# Reading a nanobody interface with a UBC core domain

Target, a eukaryotic UBC core domain-containing protein: MKNFFIYLVVLHLLGTFKLTLQFTEDYPNKPPTVRFVSRMFHPNIYADGSICLDILQNQWSPIYDVAAILTSIQSLLCDPNPNSPANSEAARMFSENKREYNRRVREIVEQSWTAD

Starting binder, a 126-residue nanobody: QVQLVESGGALVQPGGSLRLSCAASGFTSSINVMRWYRQAPGKEREWVAAINLELDRTTYEDSVKGRFTISRDDARNTVYLQMNSLKPEDTAVYYCAARTIDLLSLGLFGRVSDHWGQGTQVTVSS

The two are predicted to dock like this:
């Protein structure tokens, strides 16, 4: 079984957040596993860094490439999906107290600058 | 050739002050974040302070907040660490590090590169 990893960062609100893409021999018939290594605070990102995103799950298509995956992740970061809560605290703040949500996100952004 | 050069490390008494400099040269892409680390004998390297150069925003490790200040001089491509109220536990080799990001053509995803200086010794002793 051949697995390989790609490490990338995403610039989000000027934070630098690391993620991994892990490919198996079943790719592109199955999506890669995509996981944030950096600490995140987002309604659709689990504590273990996994991402609640339909194209990485039941809406995967073998015609999607890495560019499609990354574009969807960037869109999700900017526009959280209230129907897929993976972090209940972040989801609640996003819907009920946007100012506090934004403050917590800024704290996480600053932590990303110091992460190795 | 990319280069970071730290300077300003010295022997100083407790309660004293020092200013460290980190001069950057040879960078072809913009530096995203400049960081200061320190490593005491027998310990792991630890983060001290950072400045995001695009936002001009600073952040500090808790044990140095209020005592250390990071600042920049863009004309000289230099970042400073002003260290006040120095304590014996601040004794360490201090390193600066520059983070650059090589963005992919798809927008905001990329690869990071970290560049390190050789370090400057700070000793706080009576």
């Amino acid at each position: 079984m051949k697995n390989f990893f790609i490490y990338l960062v995403v610039l989000h609100l000027l934070g630098t957040f690391k993620l991994t893409l892990q490919f198996t021999e079943d790719y592109p018939n199955k999506p890669p596993t995509v996981r944030f290594v950096s600490r995140m605070f987002h309604p659709n990102i689990y504590a273990d860094g996994s991402i609640c995103l339909d194209i990485l799950q039941n809406q995967w298509s073998p015609i999607y490439d890495v560019a499609a995956i990354l574009t969807s992740i960037q869109s999700l970061l900017c526009d959280p999906n209230p129907n897929s809560p993976a972090n209940s605290e972040a989801a609640r703040m996003f819907s009920e107290n946007k100012r506090e949500y934004n403050r917590r996100v800024r704290e996480i952004v600053e932590q990303s600058w110091t992460a190795d | 050739q990319v280069q970071l050069v730290e300077s300003g490390g010295a022997l100083v008494q407790p309660g004293g002050s020092l200013r460290l400099s980190c001069a950057a040269s040879g960078f072809t892409s913009s530096i995203n974040v400049m960081r200061w680390y320190r490593q005491a004998p027998g310990k792991e390297r630890e983060w001290v302070a950072a400045i995001n150069l695009e936002l001009d925003r600073t952040t500090y490790e808790d044990s140095v907040k209020g005592r250390f200040t990071i600042s920049r001089d863009d004309a000289r491509n230099t970042v400073y660490l002003q260290m006040n109220s120095l304590k014996p536990e601040d004794t360490a080799v201090y390193y600066c590090a520059a983070r650059t990001i090589d963005l992919l053509s798809l927008g905001l995803f990329g690869r990071v590169s970290d560049h390190w200086g050789q370090g400057t010794q700070v000793t706080v002793s009576s």

The binder's CDR3 loop pairs with the target strand at Val9 and Leu11 and reaches the target helix around Leu70. CDR1, CDR2 and the framework meet the target's C-terminal stretch, around Trp113.

All structures and effects described here are computed predictions for the interface, not measurements. Numbering is sequential along each chain, and residues are the binder's unless assigned to the target. Each mutant is compared with the baseline, the best design so far.

## The CDR loops and the target's tail

Problem: Arg35 in CDR1 forms a salt bridge with target Asp116. Could Arg35Phe weaken the interaction?

Solution: Yes, it is predicted to weaken it greatly. No reliable bound arrangement emerges, perhaps because a neutral ring cannot replace the charge pairing.

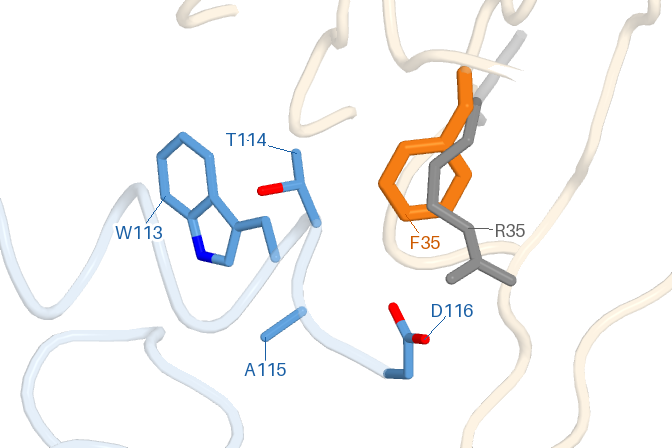
Arg35Phe near target Trp113 and Asp116, with the old side chain gray, the new one orange and target residues blue. Only one of the repeated predictions is pictured each time, with dashes for its possible hydrogen bonds; the text goes by what most predictions agree on, which may be fewer bonds.

Problem: Arg111 in CDR3 grazes target Tyr7, Leu8 and Val9. How would you characterise binding after Arg111Ile?

Solution: Predicted binding is about unchanged, and the baseline stays. Isoleucine brushes target Leu8, while Leu108 loses its packing against target Leu11. The arginine probably contributes little here.

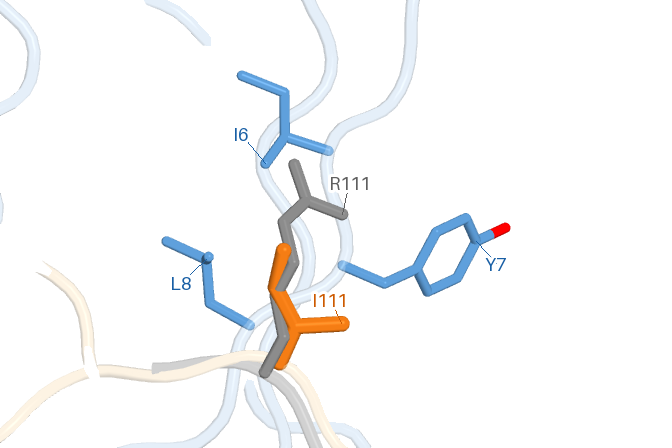
Arg111Ile beside target Ile6, Tyr7 and Leu8.

Problem: Glu54 in CDR2 only skims target Leu14. How does Glu54Met alter recognition of the target?

Solution: Predicted recognition worsens sharply, and the binder's placement becomes uncertain. So light a contact does not explain the loss.

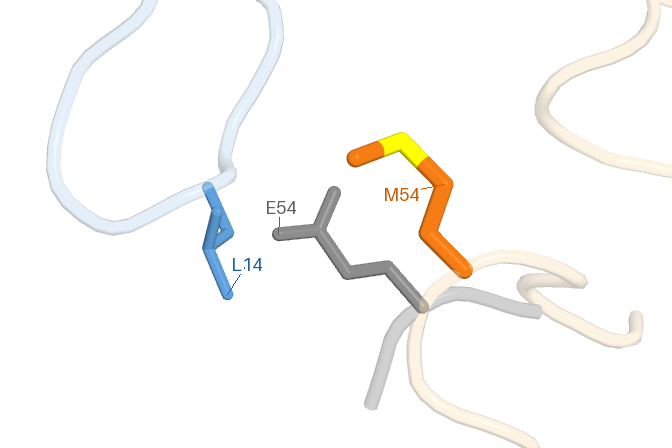
Glu54Met beside target Leu14.

## The hydrophobic patch and Trp113 on the target

Problem: Phe109 in CDR3 nestles among target Val10, Leu19, Leu70, Ile73 and Gln74. Could Phe109Val weaken the interaction?

Solution: Yes, weaker binding is expected, with no dependable model of the complex. Valine is probably too short to span this patch between strands and helix.

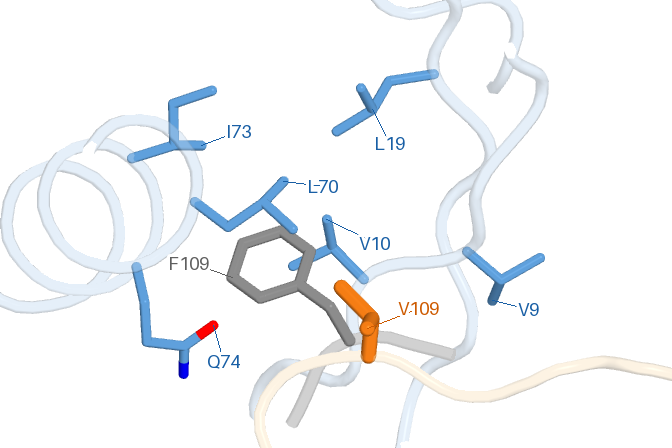
Phe109Val among target Val10, Leu19, Leu70 and Ile73.

Problem: Gly110 in CDR3 shares a backbone hydrogen bond with target Val9. What is the binding outcome of Gly110Ser?

Solution: Predicted binding is severely impaired, and the binder finds no convincing position. Glycine may permit a backbone shape or close approach that a side chain hinders.

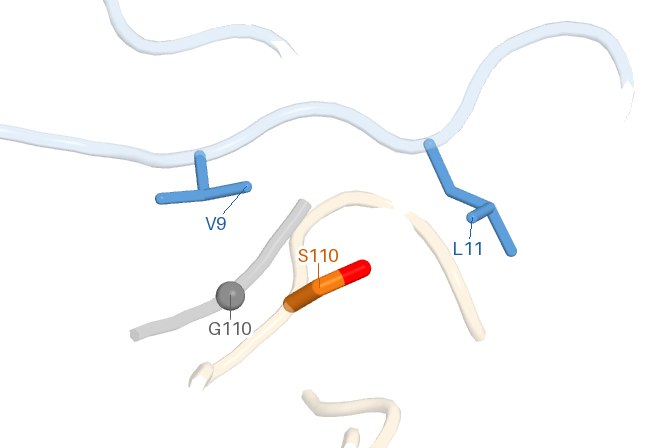
Gly110Ser beside target Val9 and Leu11.

Problem: Phe109 reaches from target Val10 and Leu19 to the helix. How does Phe109Leu alter recognition?

Solution: Modelled recognition worsens, leaving the new contacts uncertain. Leucine is also hydrophobic, which suggests that the ring's size or shape matters.

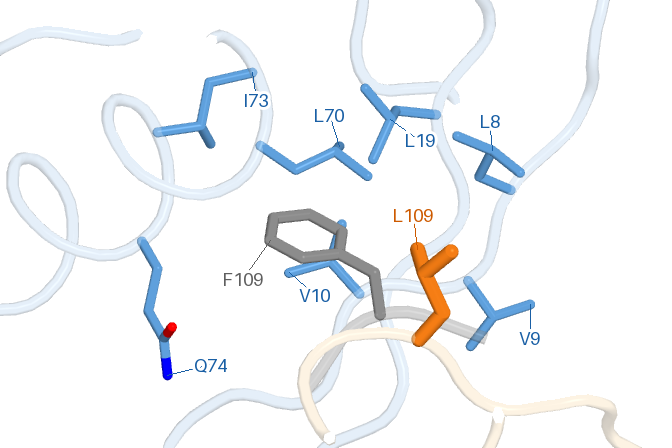
Phe109Leu among target Val10, Leu19, Leu70 and Gln74.

Problem: Asn52 in CDR2 rests against target Trp113. Could Asn52Val weaken the interaction?

Solution: Yes, it is predicted to. Valine still meets target Trp113, but Leu108 loses packing with target Leu11, and Phe109 with target Ile73. The branched side chain may shift how the binder sits.

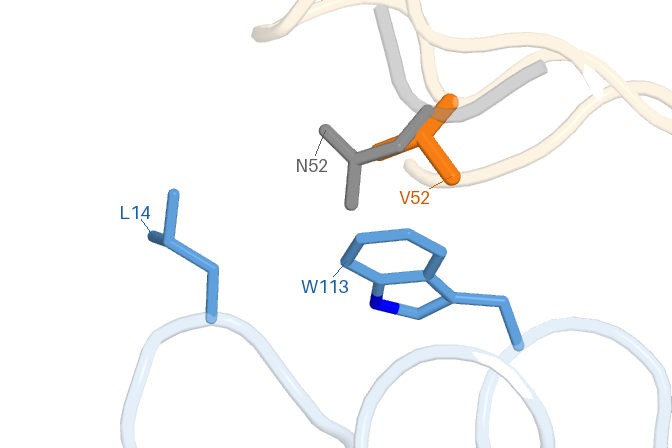
Asn52Val near target Leu14 and Trp113.

Problem: Phe109 lies against aliphatic target residues, including Leu19 and Ile73. How would you characterise binding after Phe109Ile?

Solution: Binding is predicted to be impaired, with no trustworthy bound geometry. A branched chain probably cannot reproduce the ring's broad surface.

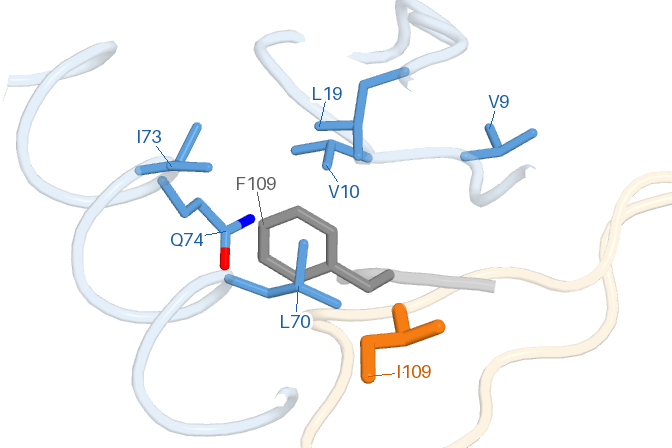
Phe109Ile among target Val10, Leu19, Leu70 and Ile73.

Problem: Phe109 touches only uncharged target residues, such as Val10 and Leu70. How does Phe109Arg alter recognition?

Solution: Predicted recognition becomes far worse, and the complex cannot be modelled reliably. Burying an unpaired charge likely adds to the cost of losing the ring.

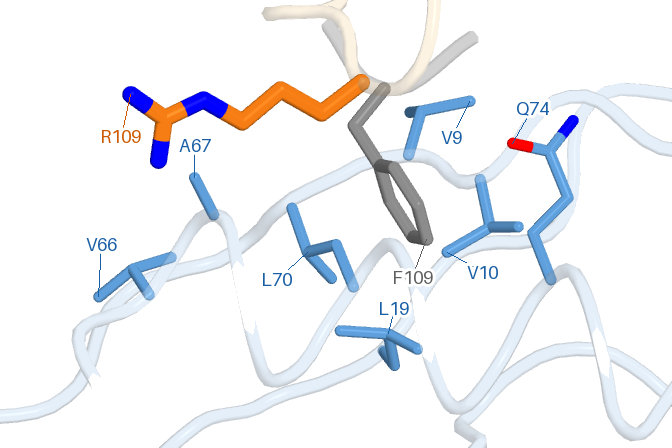
Phe109Arg near target Val10, Val66, Ala67 and Leu70.

Problem: Asn52 presents a short amide side chain to target Trp113. Could Asn52Gln weaken the interaction?

Solution: Unlikely; predicted binding strengthens, and this mutant becomes the baseline. Glutamine keeps the tryptophan contact, Tyr37 gains a hydrogen bond to the backbone of target Thr114, and Arg57 now meets target Arg106. The extra methylene may let neighbouring residues settle better.

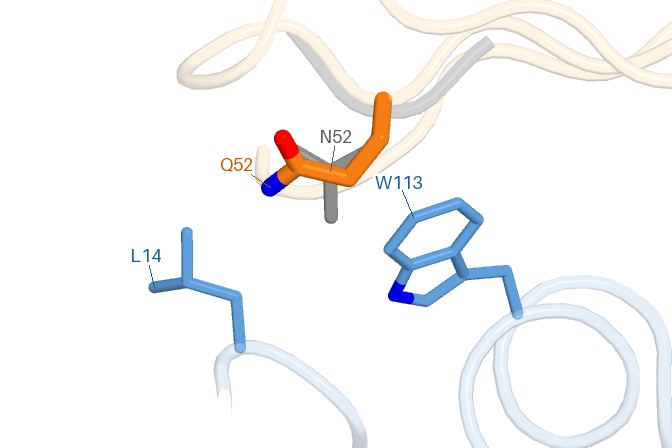
Asn52Gln near target Leu14 and Trp113.

## Along CDR3

Problem: With Gln52 in place, Arg111 lightly brushes target Tyr7. What is the binding outcome of Arg111Leu?

Solution: Computed binding is impaired. Leucine makes no lasting target contact, although Tyr37 gains a hydrogen bond to target Asp116. These contacts leave the decline unexplained.

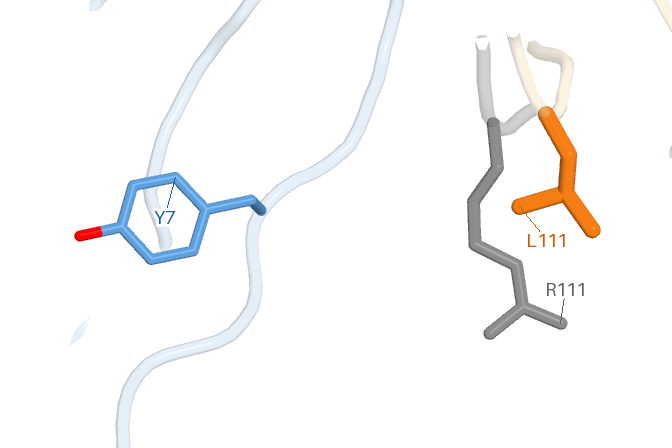
Arg111Leu beside target Tyr7.

Problem: In this baseline, Phe109 contacts target Val10, Leu19, Leu70 and Gln74. How does Phe109Ile alter recognition here?

Solution: Predicted recognition worsens. Isoleucine retains only target Leu70, and Leu108 loses its backbone bond and packing with target Leu11. New contacts, Gln52 with target Leu14 and Ile101 with target Leu11, apparently cannot compensate. The ring may help seat the adjoining backbone.

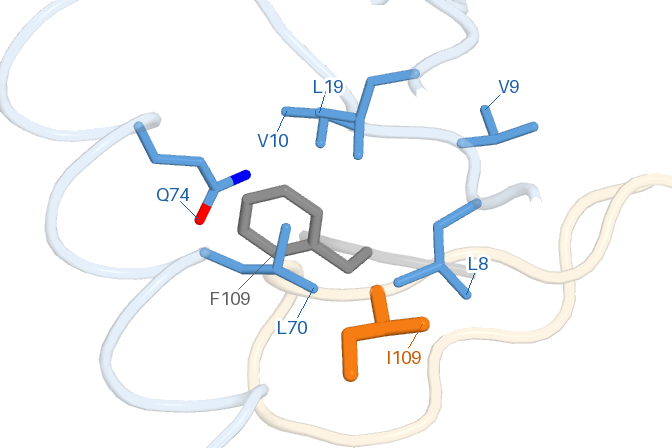
Phe109Ile among target Val10, Leu19, Leu70 and Gln74.

Problem: Arg99 in CDR3 hydrogen-bonds to the backbones of target Ser112 and Ala115, but lies near another positive charge, target Lys18. Could Arg99Trp weaken the interaction?

Solution: Yes, weaker binding is predicted. Tryptophan touches target Thr16, Lys18, Ser112, Trp113 and Ala115, and Ile101 and Leu103 gain strand contacts. However, Glu54 leaves target Leu14, and Arg57 loses packing with target Arg106. The added surface probably does not repay the lost hydrogen bonds and CDR2 contacts.

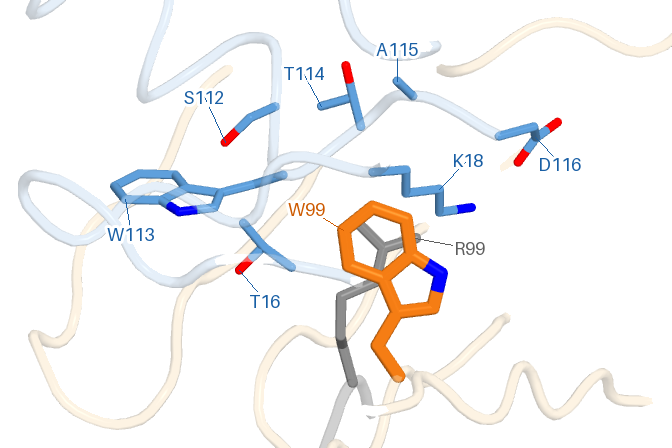
Arg99Trp near target Lys18, Ser112, Trp113 and Ala115.

## CDR2 and the target's C-terminal helix

Problem: Leu55 in CDR2 leans on target Leu14 and Trp113. How would you characterise binding after Leu55Asp?

Solution: Predicted binding improves, making Asn52Gln + Leu55Asp the baseline. Aspartate touches only target Leu14, while Gln52 gains packing with that residue and a hydrogen bond to its backbone. A shorter, polar side chain may let the loop sit more favourably.

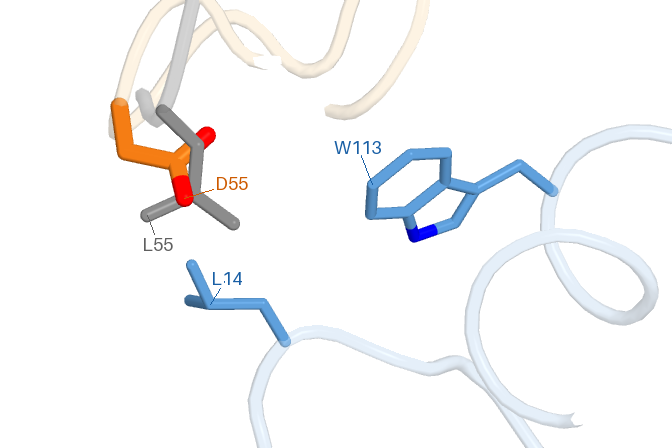
Leu55Asp near target Leu14 and Trp113.

Problem: Arg57 in CDR2 lies against target Arg106, Glu110 and Trp113. It forms a salt bridge with the glutamate and hydrogen-bonds to the target arginine's backbone, despite their like charges. How does Arg57Glu alter recognition?

Solution: Modelled recognition is about unchanged, so Arg57 stays. Glutamate contacts target Trp113 and Arg106, forming a salt bridge with the latter. One charge pair seems to replace the other.

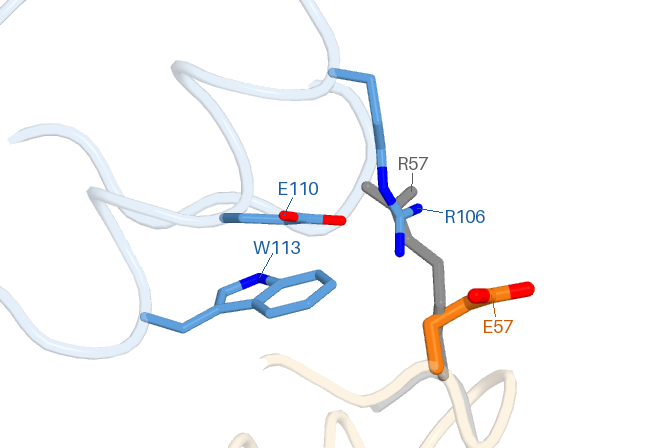
Arg57Glu beside target Arg106, Glu110 and Trp113.

## The target's strand and adjoining loop

Problem: Gly110 pairs with the backbone of target Val9. Could Gly110Leu weaken the interaction?

Solution: Yes, it is expected to. Leucine touches target Val9, Val10 and Leu11, but Leu108 loses its backbone bond to target Leu11 and its contact with target Gln74. Phe109 trades target Val10 for Val66. As with serine, a side chain here probably disturbs the strand pairing.

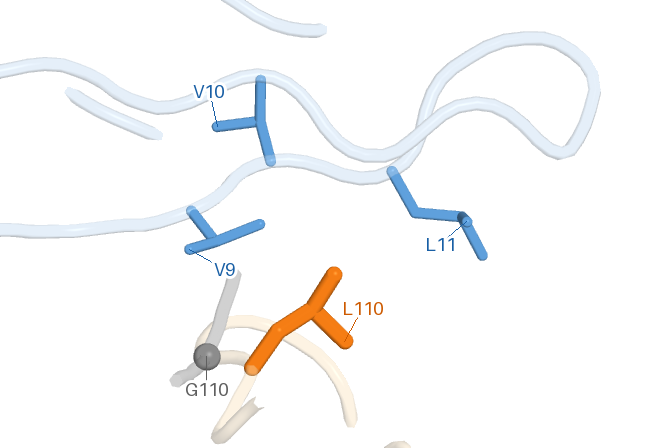
Gly110Leu beside target Val9, Val10 and Leu11.

Problem: Phe109 spans target Val10, Leu19, Leu70, Ile73 and Gln74. What is the binding outcome of Phe109Met?

Solution: Predicted binding is impaired. Methionine keeps only target Leu70, suggesting that a flexible hydrophobic chain fills this space less well than a rigid ring.

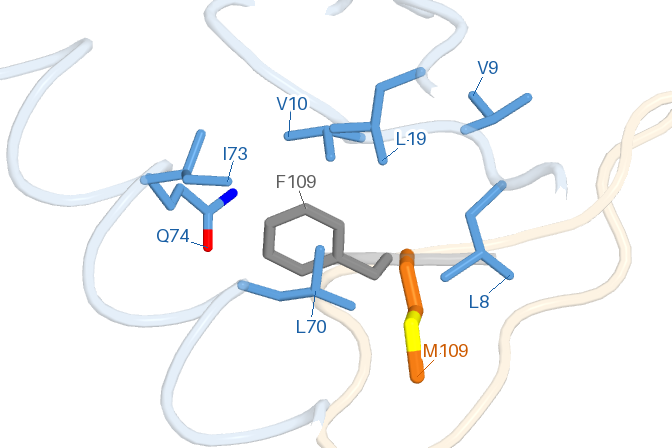
Phe109Met among target Val10, Leu19, Leu70 and Ile73.

Problem: Gln52 contacts target Leu14 and Trp113 and hydrogen-bonds to that leucine's backbone. With Asp55 present, how does Gln52Asn alter recognition?

Solution: Predicted recognition stays similar, and the baseline keeps Gln52. Asparagine preserves the hydrogen bond and tryptophan contact but loses packing with target Leu14. Glutamine's earlier advantage thus seems to depend on position 55.

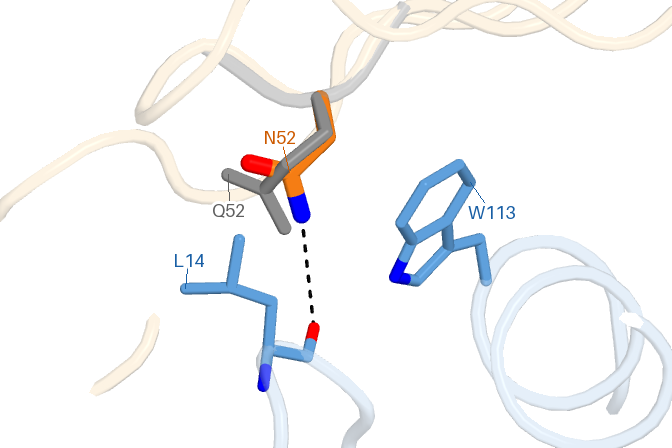
Gln52Asn near target Leu14 and Trp113.

## The whole interface

The best design is Asn52Gln + Leu55Asp: QVQLVESGGALVQPGGSLRLSCAASGFTSSINVMRWYRQAPGKEREWVAAIQLEDDRTTYEDSVKGRFTISRDDARNTVYLQMNSLKPEDTAVYYCAARTIDLLSLGLFGRVSDHWGQGTQVTVSS

It is predicted to bind far better than the start, though confidence in its modelled interface is moderate.

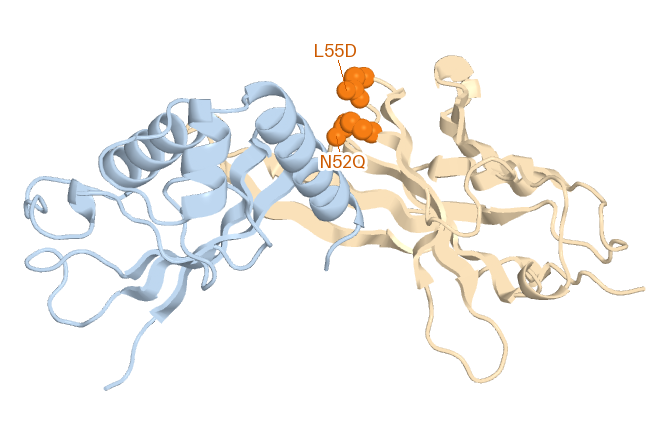
The final complex, with the target pale blue, the binder pale orange and side chains that differ from the start as orange spheres.

In CDR3, the predictions favour phenylalanine at 109 for the target's hydrophobic patch, flanked by Leu108 and Gly110 pairing with the target strand. Aliphatic residues and methionine fall short at 109, and arginine does much worse. Avoid adding a side chain at 110, and prefer hydrogen-bonding arginine to tryptophan at 99.

In CDR2, around target Leu14 and Trp113, they favour aspartate over leucine at 55 and an amide over valine at 52, with either amide serving once Asp55 is present. Position 57 accepts arginine or glutamate, probably because the target offers each a partner.

They also favour keeping Arg35 over phenylalanine, although its salt bridge is absent from the final model. Lightly engaged positions need care too: Arg111Ile is tolerated, but Glu54Met and Arg111Leu both reduce predicted binding.